# Shaping a minibinder against a MerR family regulator

The target is a MerR family transcriptional regulator from Burkholderiales.

Target sequence: MRIGELARRTGVSERMLRYYENEGLLNPRRTDSGYREYGSDEVDAAQRIRTLSAAGLKISSIRLLLPCVLGEKPVFHPCVEARALLRGEVEKLDVRLRELSETREVVARLLNAVDTNETLAL

Starting binder: MSREEELEQVARHAESLIEYYGREYGFDERKARRFLRRFRRAVERGDKGELTYDRVRRERARIAIVDPRPAKDFLQYIYGAYRRLMRR

Predicted starting complex, target first:
Amino acid sequence: MRIGELARRTGVSERMLRYYENEGLLNPRRTDSGYREYGSDEVDAAQRIRTLSAAGLKISSIRLLLPCVLGEKPVFHPCVEARALLRGEVEKLDVRLRELSETREVVARLLNAVDTNETLAL
Amino acid sequence: MSREEELEQVARHAESLIEYYGREYGFDERKARRFLRRFRRAVERGDKGELTYDRVRRERARIAIVDPRPAKDFLQYIYGAYRRLMRR
Repeated sequence: MRIGELARRTGVSERMLRYYENEGLLNPRRTDSGYREYGSDEVDAAQRIRTLSAAGLKISSIRLLLPCVLGEKPVFHPCVEARALLRGEVEKLDVRLRELSETREVVARLLNAVDTNETLAL
Repeated sequence: MSREEELEQVARHAESLIEYYGREYGFDERKARRFLRRFRRAVERGDKGELTYDRVRRERARIAIVDPRPAKDFLQYIYGAYRRLMRR
């Protein structure tokens, strides 16, 4: 398939797909006429990269982790570096979850006050 | 990070993958290590033609014994690193 169909199948823009190639994360075959050819391997890779990027991982972290994840299940973490990286990312996500939870609680109290016509205590 | 430092980091991570996949998935460690040495020499010598998409893809069948997924992911990691390092 061409890059346009890969983008449609994966939900990753053509610009981002080219960016992933430039970073060595996506390495499609070149045809004899020189254009890129994408197959099921490239669909799988692009989907995995998108998932890790959406989790907030930077490109250098994604590059390290891609070969450690087989399909839906993580392969056992192969080294101290991958373990340390993932531990650090979990810690960052925990901070973001706490901040988001605090925001949700403020909005929830406002909603409850409106629903019960009470004075809000912030 | 220098080119040499990045090569060593890639090689160290690749060795860790070989060890895990050899133990857990029937991955041919000897052939994978041989390919890793080929990669290292190509980068050290600046040989931009040594690894191609088709050559790397053909290695999948040589390294995979039972499950082809570990060989695919290992080789994609190495090839991606090769492409990146050879641009520098």

All structures and binding outcomes here are computed predictions, untested by experiment.

## The patch around target Pro67 and Pro78

Q: With binder tyrosine 21 to leucine and tyrosine 77 to arginine, does the mutant bind more tightly or more loosely than the starting design?

A: Far more loosely, the prediction says, so the start remains the running best. Binder Tyr21 hydrogen-bonds to the backbone of target Pro67 and rests against target Val75, while binder Tyr77 lies against that same proline. The mutant cannot be placed reliably. Losing aromatic cover here may be costly, but neither replacement can be blamed alone.

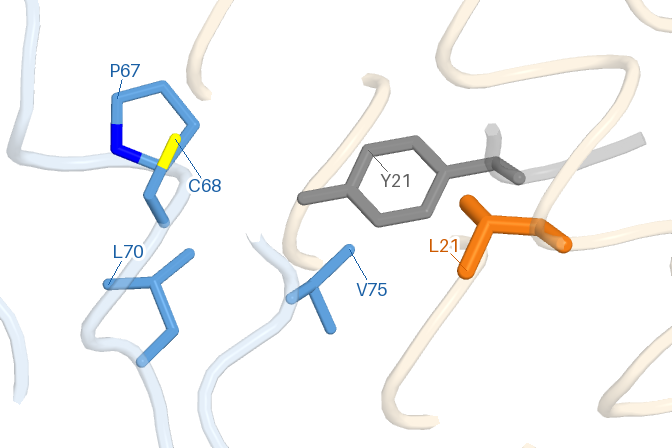
Binder tyrosine 21 to leucine near target Pro67 and Val75, with the old side chain gray, the new one orange and target residues blue. Dashes in these pictures mark polar contacts in a single prediction; some don't hold up in repeat predictions, and the text doesn't count them.

Q: Does the mutant with binder tyrosine 20 to phenylalanine hold the target as well as before?

A: Yes, about as well by prediction, and the replacement is not kept. Tyrosine lies against target Phe76, His77 and Pro78, and phenylalanine against target Val75, Phe76 and His77. The hydroxyl seems dispensable.

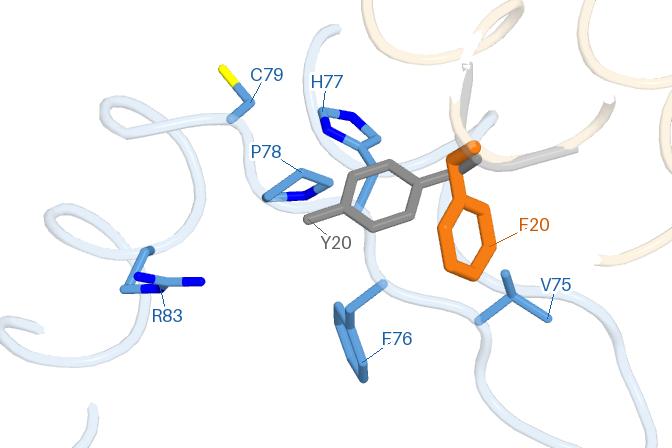
Binder tyrosine 20 to phenylalanine, with target Val75, Phe76, His77 and Pro78.

Q: What happens to binding when the binder carries leucine 17 to phenylalanine?

A: Predicted binding deteriorates sharply, so leucine stays. Binder Leu17, in helix 1, sits against target Pro67, and the mutant has no dependable bound arrangement. The larger, stiffer ring may not fit there.

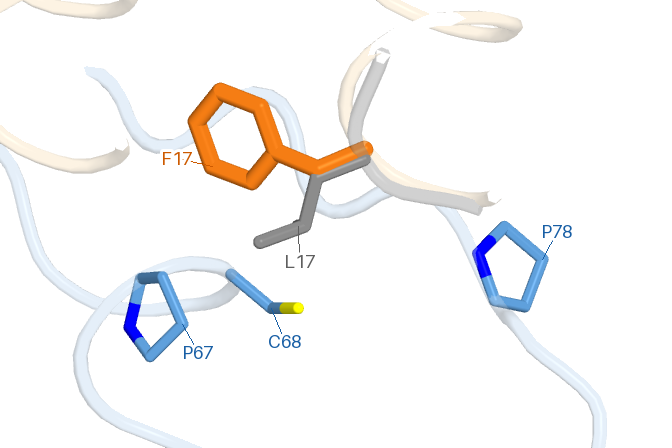
Binder leucine 17 to phenylalanine, with target Pro67, Cys68 and Pro78.

Q: Do binder tyrosine 21 to phenylalanine and glutamate 24 to arginine reduce the hold on the target?

A: No, the modelled hold becomes firmer, and both replacements enter the running best. Binder Phe21 gives up the hydrogen bond to target Pro67 and only grazes that residue. Binder position 24 has no lasting target contact before or after. These contacts do not explain the gain, and neither replacement can take sole credit.

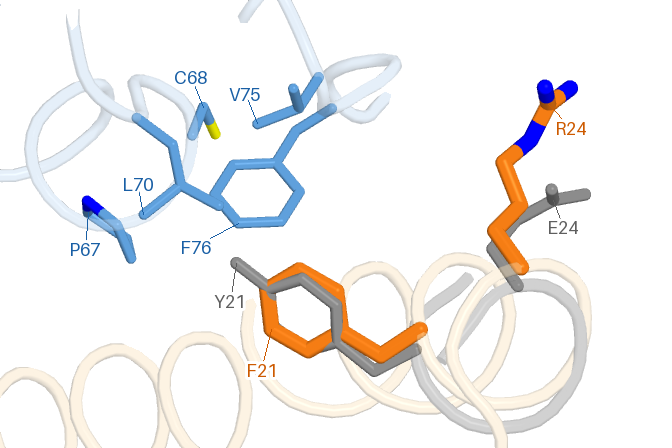
Binder tyrosine 21 to phenylalanine and glutamate 24 to arginine, with target Pro67, Leu70 and Val75.

## Binder helix 4 and the surface around target Asn27

Q: Do binder tyrosine 77 to asparagine and glycine 80 to alanine compromise recognition of the target?

A: Yes, predicted recognition is severely compromised, and both are dropped. Binder Tyr77 covers target Pro67, and binder Gly80 brushes target Gly24 and Asn27. The mutant's placement is uncertain. The lost ring, crowding by the added methyl group, or both could be responsible.

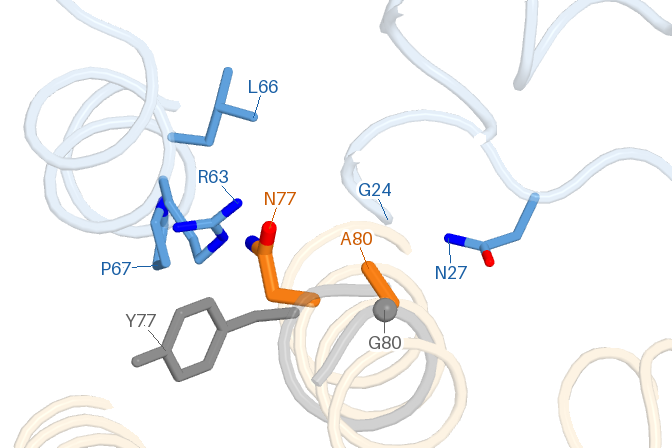
Binder tyrosine 77 to asparagine and glycine 80 to alanine, with target Gly24, Asn27 and Pro67.

Q: With binder tyrosine 79 to phenylalanine and arginine 87 to alanine, is binding tighter or looser than in the running best?

A: Neither; computed binding is about the same, and the pair is not kept. Binder Phe79 still leans on target Asn27, while binder Ala87 loses arginine's packing and backbone hydrogen bond with target Asn22. That bond and the tyrosine hydroxyl appear to contribute little, though opposing effects could cancel.

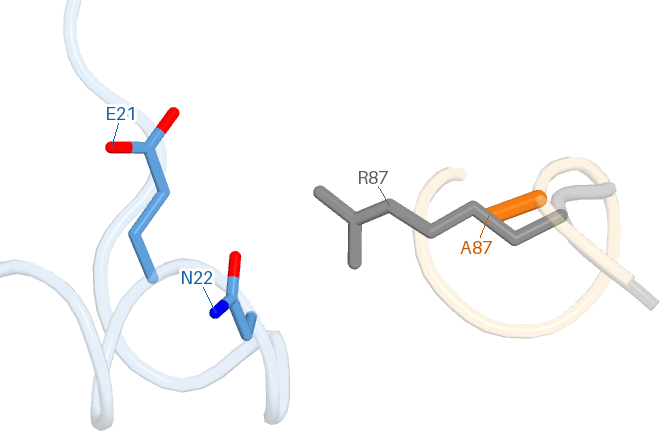
Binder arginine 87 to alanine, with target Glu21 and Asn22.

Q: Does the mutant with binder glutamine 76 to tyrosine hold the target as well as before?

A: Yes, and it is predicted to hold even better, becoming the running best. Glutamine only skims target Asn27 and Asp41. Tyrosine fits against both, reaches target Glu42 and Ala45, and hydrogen-bonds to Glu42 and the Asn27 backbone. A large ring with a polar tip seems to suit this largely polar site, outweighing lost contacts such as those between binder Tyr20 and target Phe76.

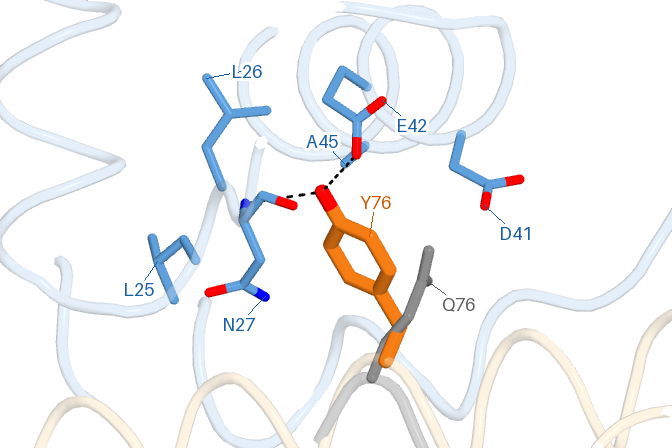
Binder glutamine 76 to tyrosine, with target Asn27, Asp41, Glu42 and Ala45.

Q: What happens to binding when the binder carries tyrosine 76 to phenylalanine?

A: Binding is expected to deteriorate greatly, so tyrosine stays. Phenylalanine still touches target Asn27, but loses the hydrogen bonds and the packing against target Asp41, Glu42 and Ala45. Only the hydroxyl has been removed, which suggests that its bonds seat the whole ring.

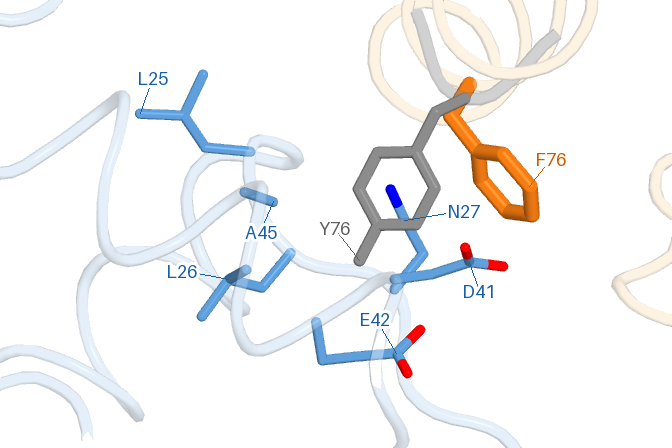
Binder tyrosine 76 to phenylalanine, with target Asn27, Asp41, Glu42 and Ala45.

## The target's Cys79 loop and acidic side chains

Q: Does binder serine 16 to phenylalanine reduce the hold on the target?

A: Yes, the predicted hold is reduced, and serine stays. Binder Ser16, in helix 1, lightly touches target Cys79, whereas phenylalanine presses against it. The added contact does not explain the loss, though the ring may be too bulky beside this loop.

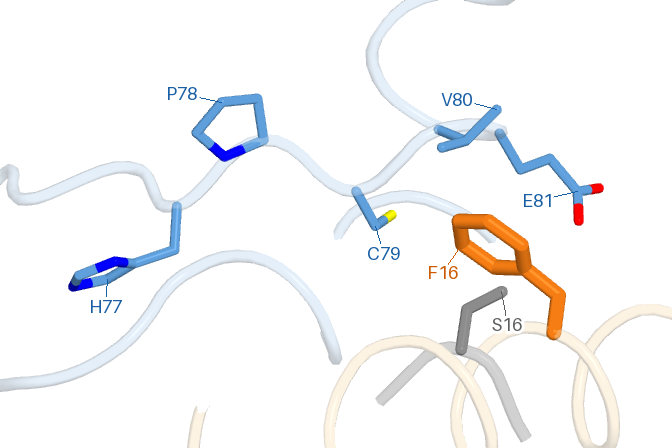
Binder serine 16 to phenylalanine, with target Pro78, Cys79 and Glu81.

Q: Does binder arginine 60 to histidine compromise recognition of the target?

A: Yes, modelled recognition suffers, and arginine stays. Binder Arg60, in helix 3, forms a salt bridge with target Asp41. Histidine, shorter and mostly uncharged, makes no persistent target contact. Binder Lys72 picks up a bridge to the same aspartate, apparently without making up the loss.

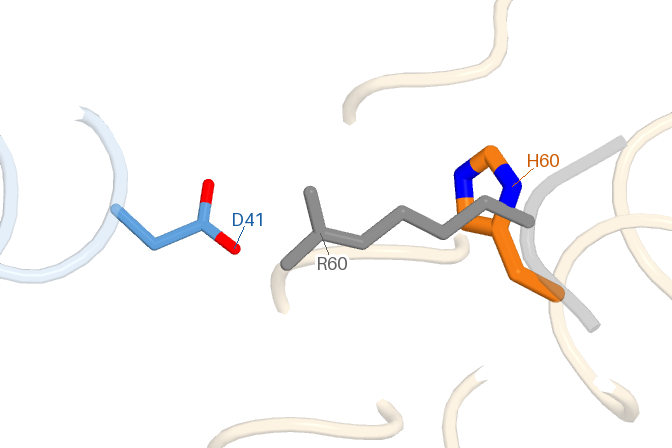
Binder arginine 60 to histidine, with target Asp41.

Q: With binder serine 16 to tryptophan and tyrosine 79 to tryptophan, does the mutant bind more tightly or more loosely than the running best?

A: More loosely, by prediction, and neither is kept. Binder Trp16 lies against target Pro78 and Cys79, where serine only grazes the cysteine. Binder Trp79 keeps tyrosine's contact with target Asn27 and adds a hydrogen bond to its backbone. Excess bulk at binder position 16 would fit the phenylalanine result there, but this mutant cannot separate the replacements.

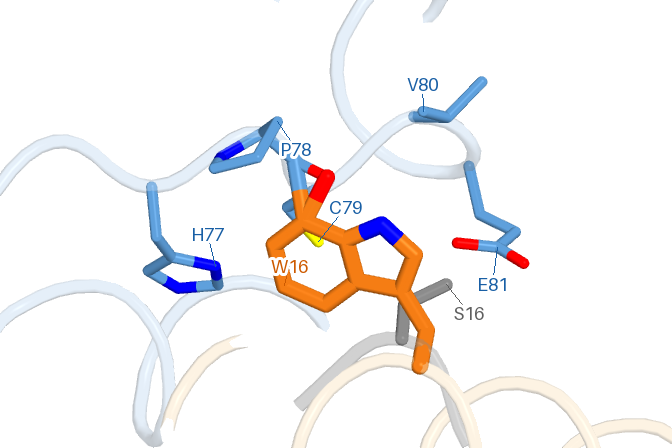
Binder serine 16 to tryptophan, with target Pro78, Cys79 and Glu81.

Q: Does the mutant with binder arginine 83 to tyrosine hold the target as well as before?

A: No, it is predicted to hold less well, so arginine stays. Binder Arg83, in helix 4, forms a salt bridge with target Glu21 and a hydrogen bond with target Asn27. Tyrosine merely brushes target Glu21, Asn22 and Gly24. A neutral ring is probably a poor substitute for a flexible, positive side chain here.

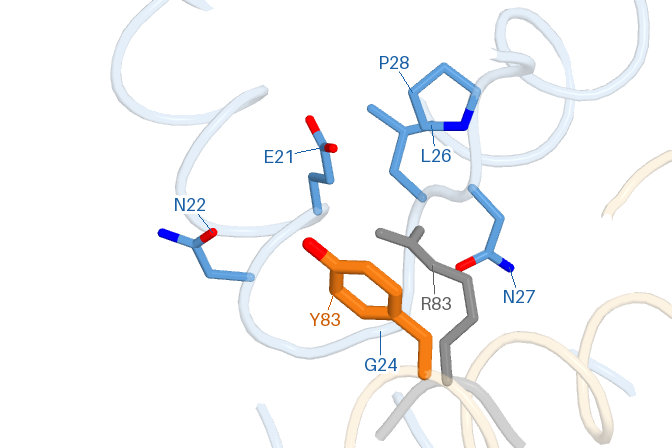
Binder arginine 83 to tyrosine, with target Glu21, Asn22, Gly24 and Asn27.

## The target backbone from Leu64 to Val69

Q: What happens to binding when the binder carries histidine 13 to phenylalanine?

A: Computed binding deteriorates, and histidine stays. Binder His13, in helix 1, rests on target Leu64 and hydrogen-bonds to its backbone. Phenylalanine spreads over target Leu64, Pro67 and Cys79 but cannot make that bond. Wider packing apparently does not replace histidine's polar fit.

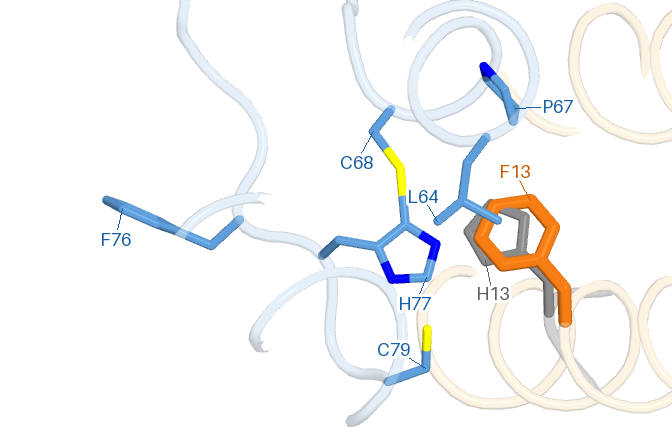
Binder histidine 13 to phenylalanine, with target Leu64, Pro67 and Cys79.

Q: Does binder histidine 13 to arginine reduce the hold on the target?

A: Yes, the expected hold is reduced, and the running best is unchanged. Arginine keeps both the packing and the backbone hydrogen bond with target Leu64, so these contacts leave the loss unexplained. Together, the two replacements suggest that histidine's compact shape matters as well as its bond.

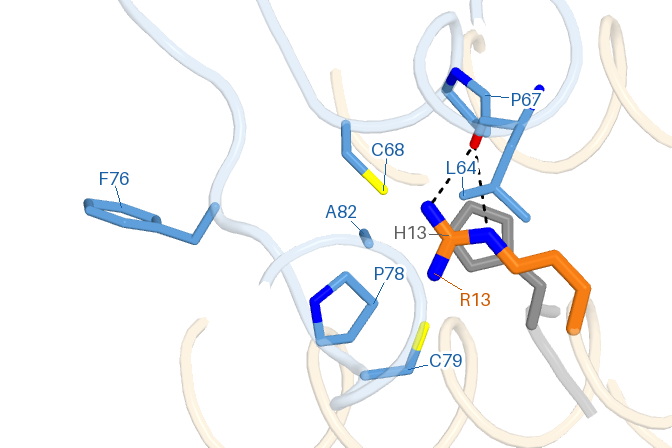
Binder histidine 13 to arginine, with target Leu64, Pro67 and Cys79.

Q: Does binder aspartate 73 to asparagine compromise recognition of the target?

A: No, predicted recognition improves, and this mutant becomes the running best. Binder Asp73, in helix 4, forms a salt bridge with target Arg48 but sits near the negative target Asp44. Asparagine gives up the bridge, stays against target Pro67, and hydrogen-bonds to the backbones of target Pro67 and Val69. The amide probably helps by removing repulsion and donating hydrogen bonds, which a carboxylate cannot do.

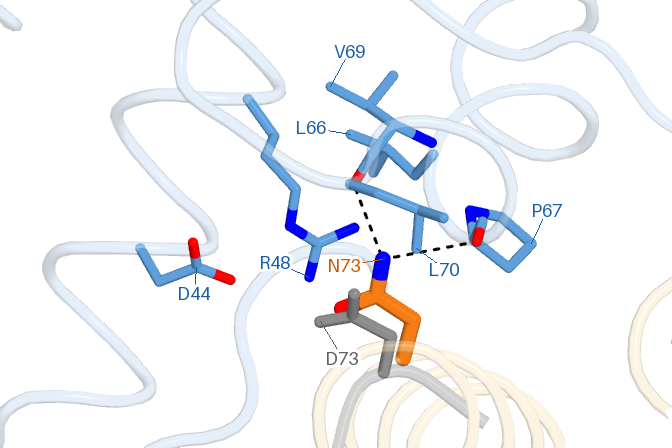
Binder aspartate 73 to asparagine, with target Asp44, Arg48, Pro67 and Val69.

## Binder helix 3 against target Arg29 and Asp41

Q: With binder arginine 57 to lysine, is binding tighter or looser than in the running best?

A: Neither; the mutant is predicted to bind about as well, and arginine stays. Both side chains form a salt bridge with target Asp41, so positive charge seems to count for more than its exact shape.

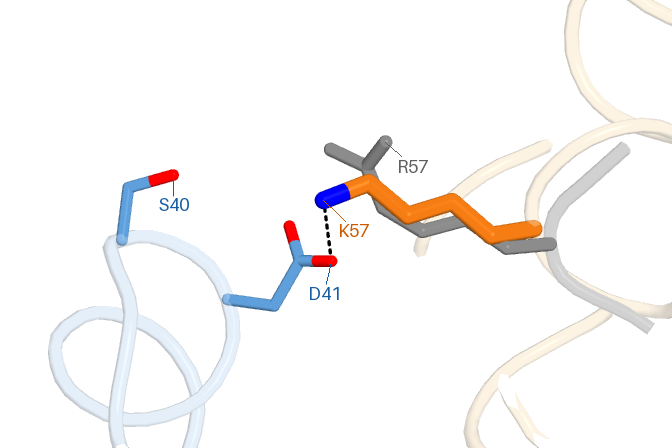
Binder arginine 57 to lysine, with target Ser40 and Asp41.

Q: Does the mutant with binder serine 16 to methionine and tyrosine 53 to serine hold the target as well as before?

A: No, its modelled hold is weaker, and both are dropped. In the running best, binder Ser16 now touches target Cys79 and hydrogen-bonds to target Glu81; methionine keeps only the cysteine contact. Binder Tyr53 covers target Asn27, Pro28, Arg29 and Glu42 and hydrogen-bonds to the last, whereas serine scarcely reaches Arg29. Either loss could account for the result.

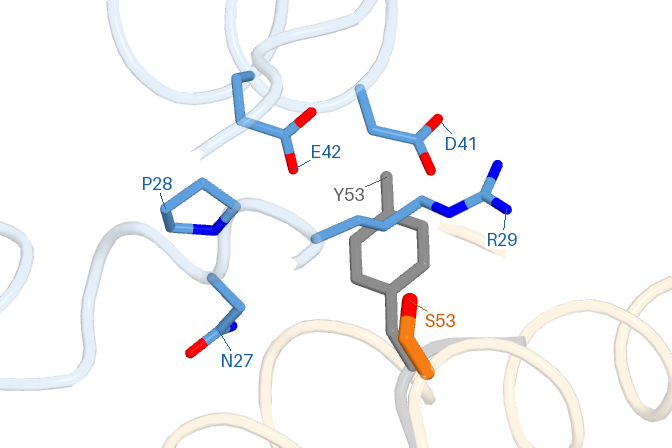
Binder tyrosine 53 to serine, with target Asn27, Pro28, Arg29 and Glu42.

## The whole interface

The overall best design carries tyrosine 21 to phenylalanine, glutamate 24 to arginine, aspartate 73 to asparagine and glutamine 76 to tyrosine. It is predicted to bind far better than the start, with a confidently modelled interface.

Final binder: MSREEELEQVARHAESLIEYFGRRYGFDERKARRFLRRFRRAVERGDKGELTYDRVRRERARIAIVDPRPAKNFLYYIYGAYRRLMRR

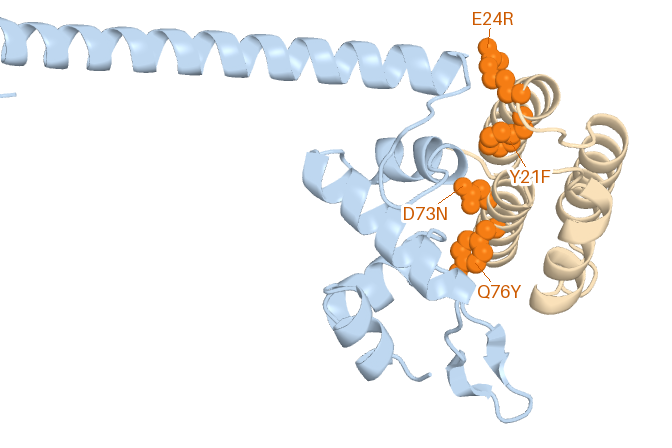
The final complex, with the target pale blue, the binder pale orange and side chains that differ from the start as orange spheres.

The predictions favor a binder that combines close packing with well-placed hydrogen bonds. On helix 4, they call for tyrosine at position 76, hydroxyl included, between target Asn27 and Glu42, and a neutral amide at binder position 73 facing the target backbone.

Around target Pro67, they favor keeping binder His13 and Leu17, and probably Tyr77, although it is replaced only alongside other residues. The same caution applies to binder Tyr53 and Gly80, while binder Phe21 and Arg24 are supported only as a pair. Binder position 20 accepts tyrosine or phenylalanine.

Opposite target Asp41, they favor positive charge, with arginine at binder position 60 and arginine or lysine at 57. Arginine is also preferred to tyrosine at binder position 83, although its salt bridge is absent from the final model.

The predictions advise against bulky side chains at binder position 16, phenylalanine at 13, 17 or 76, and arginine at 13. On this target, extra contact alone does not ensure better predicted binding.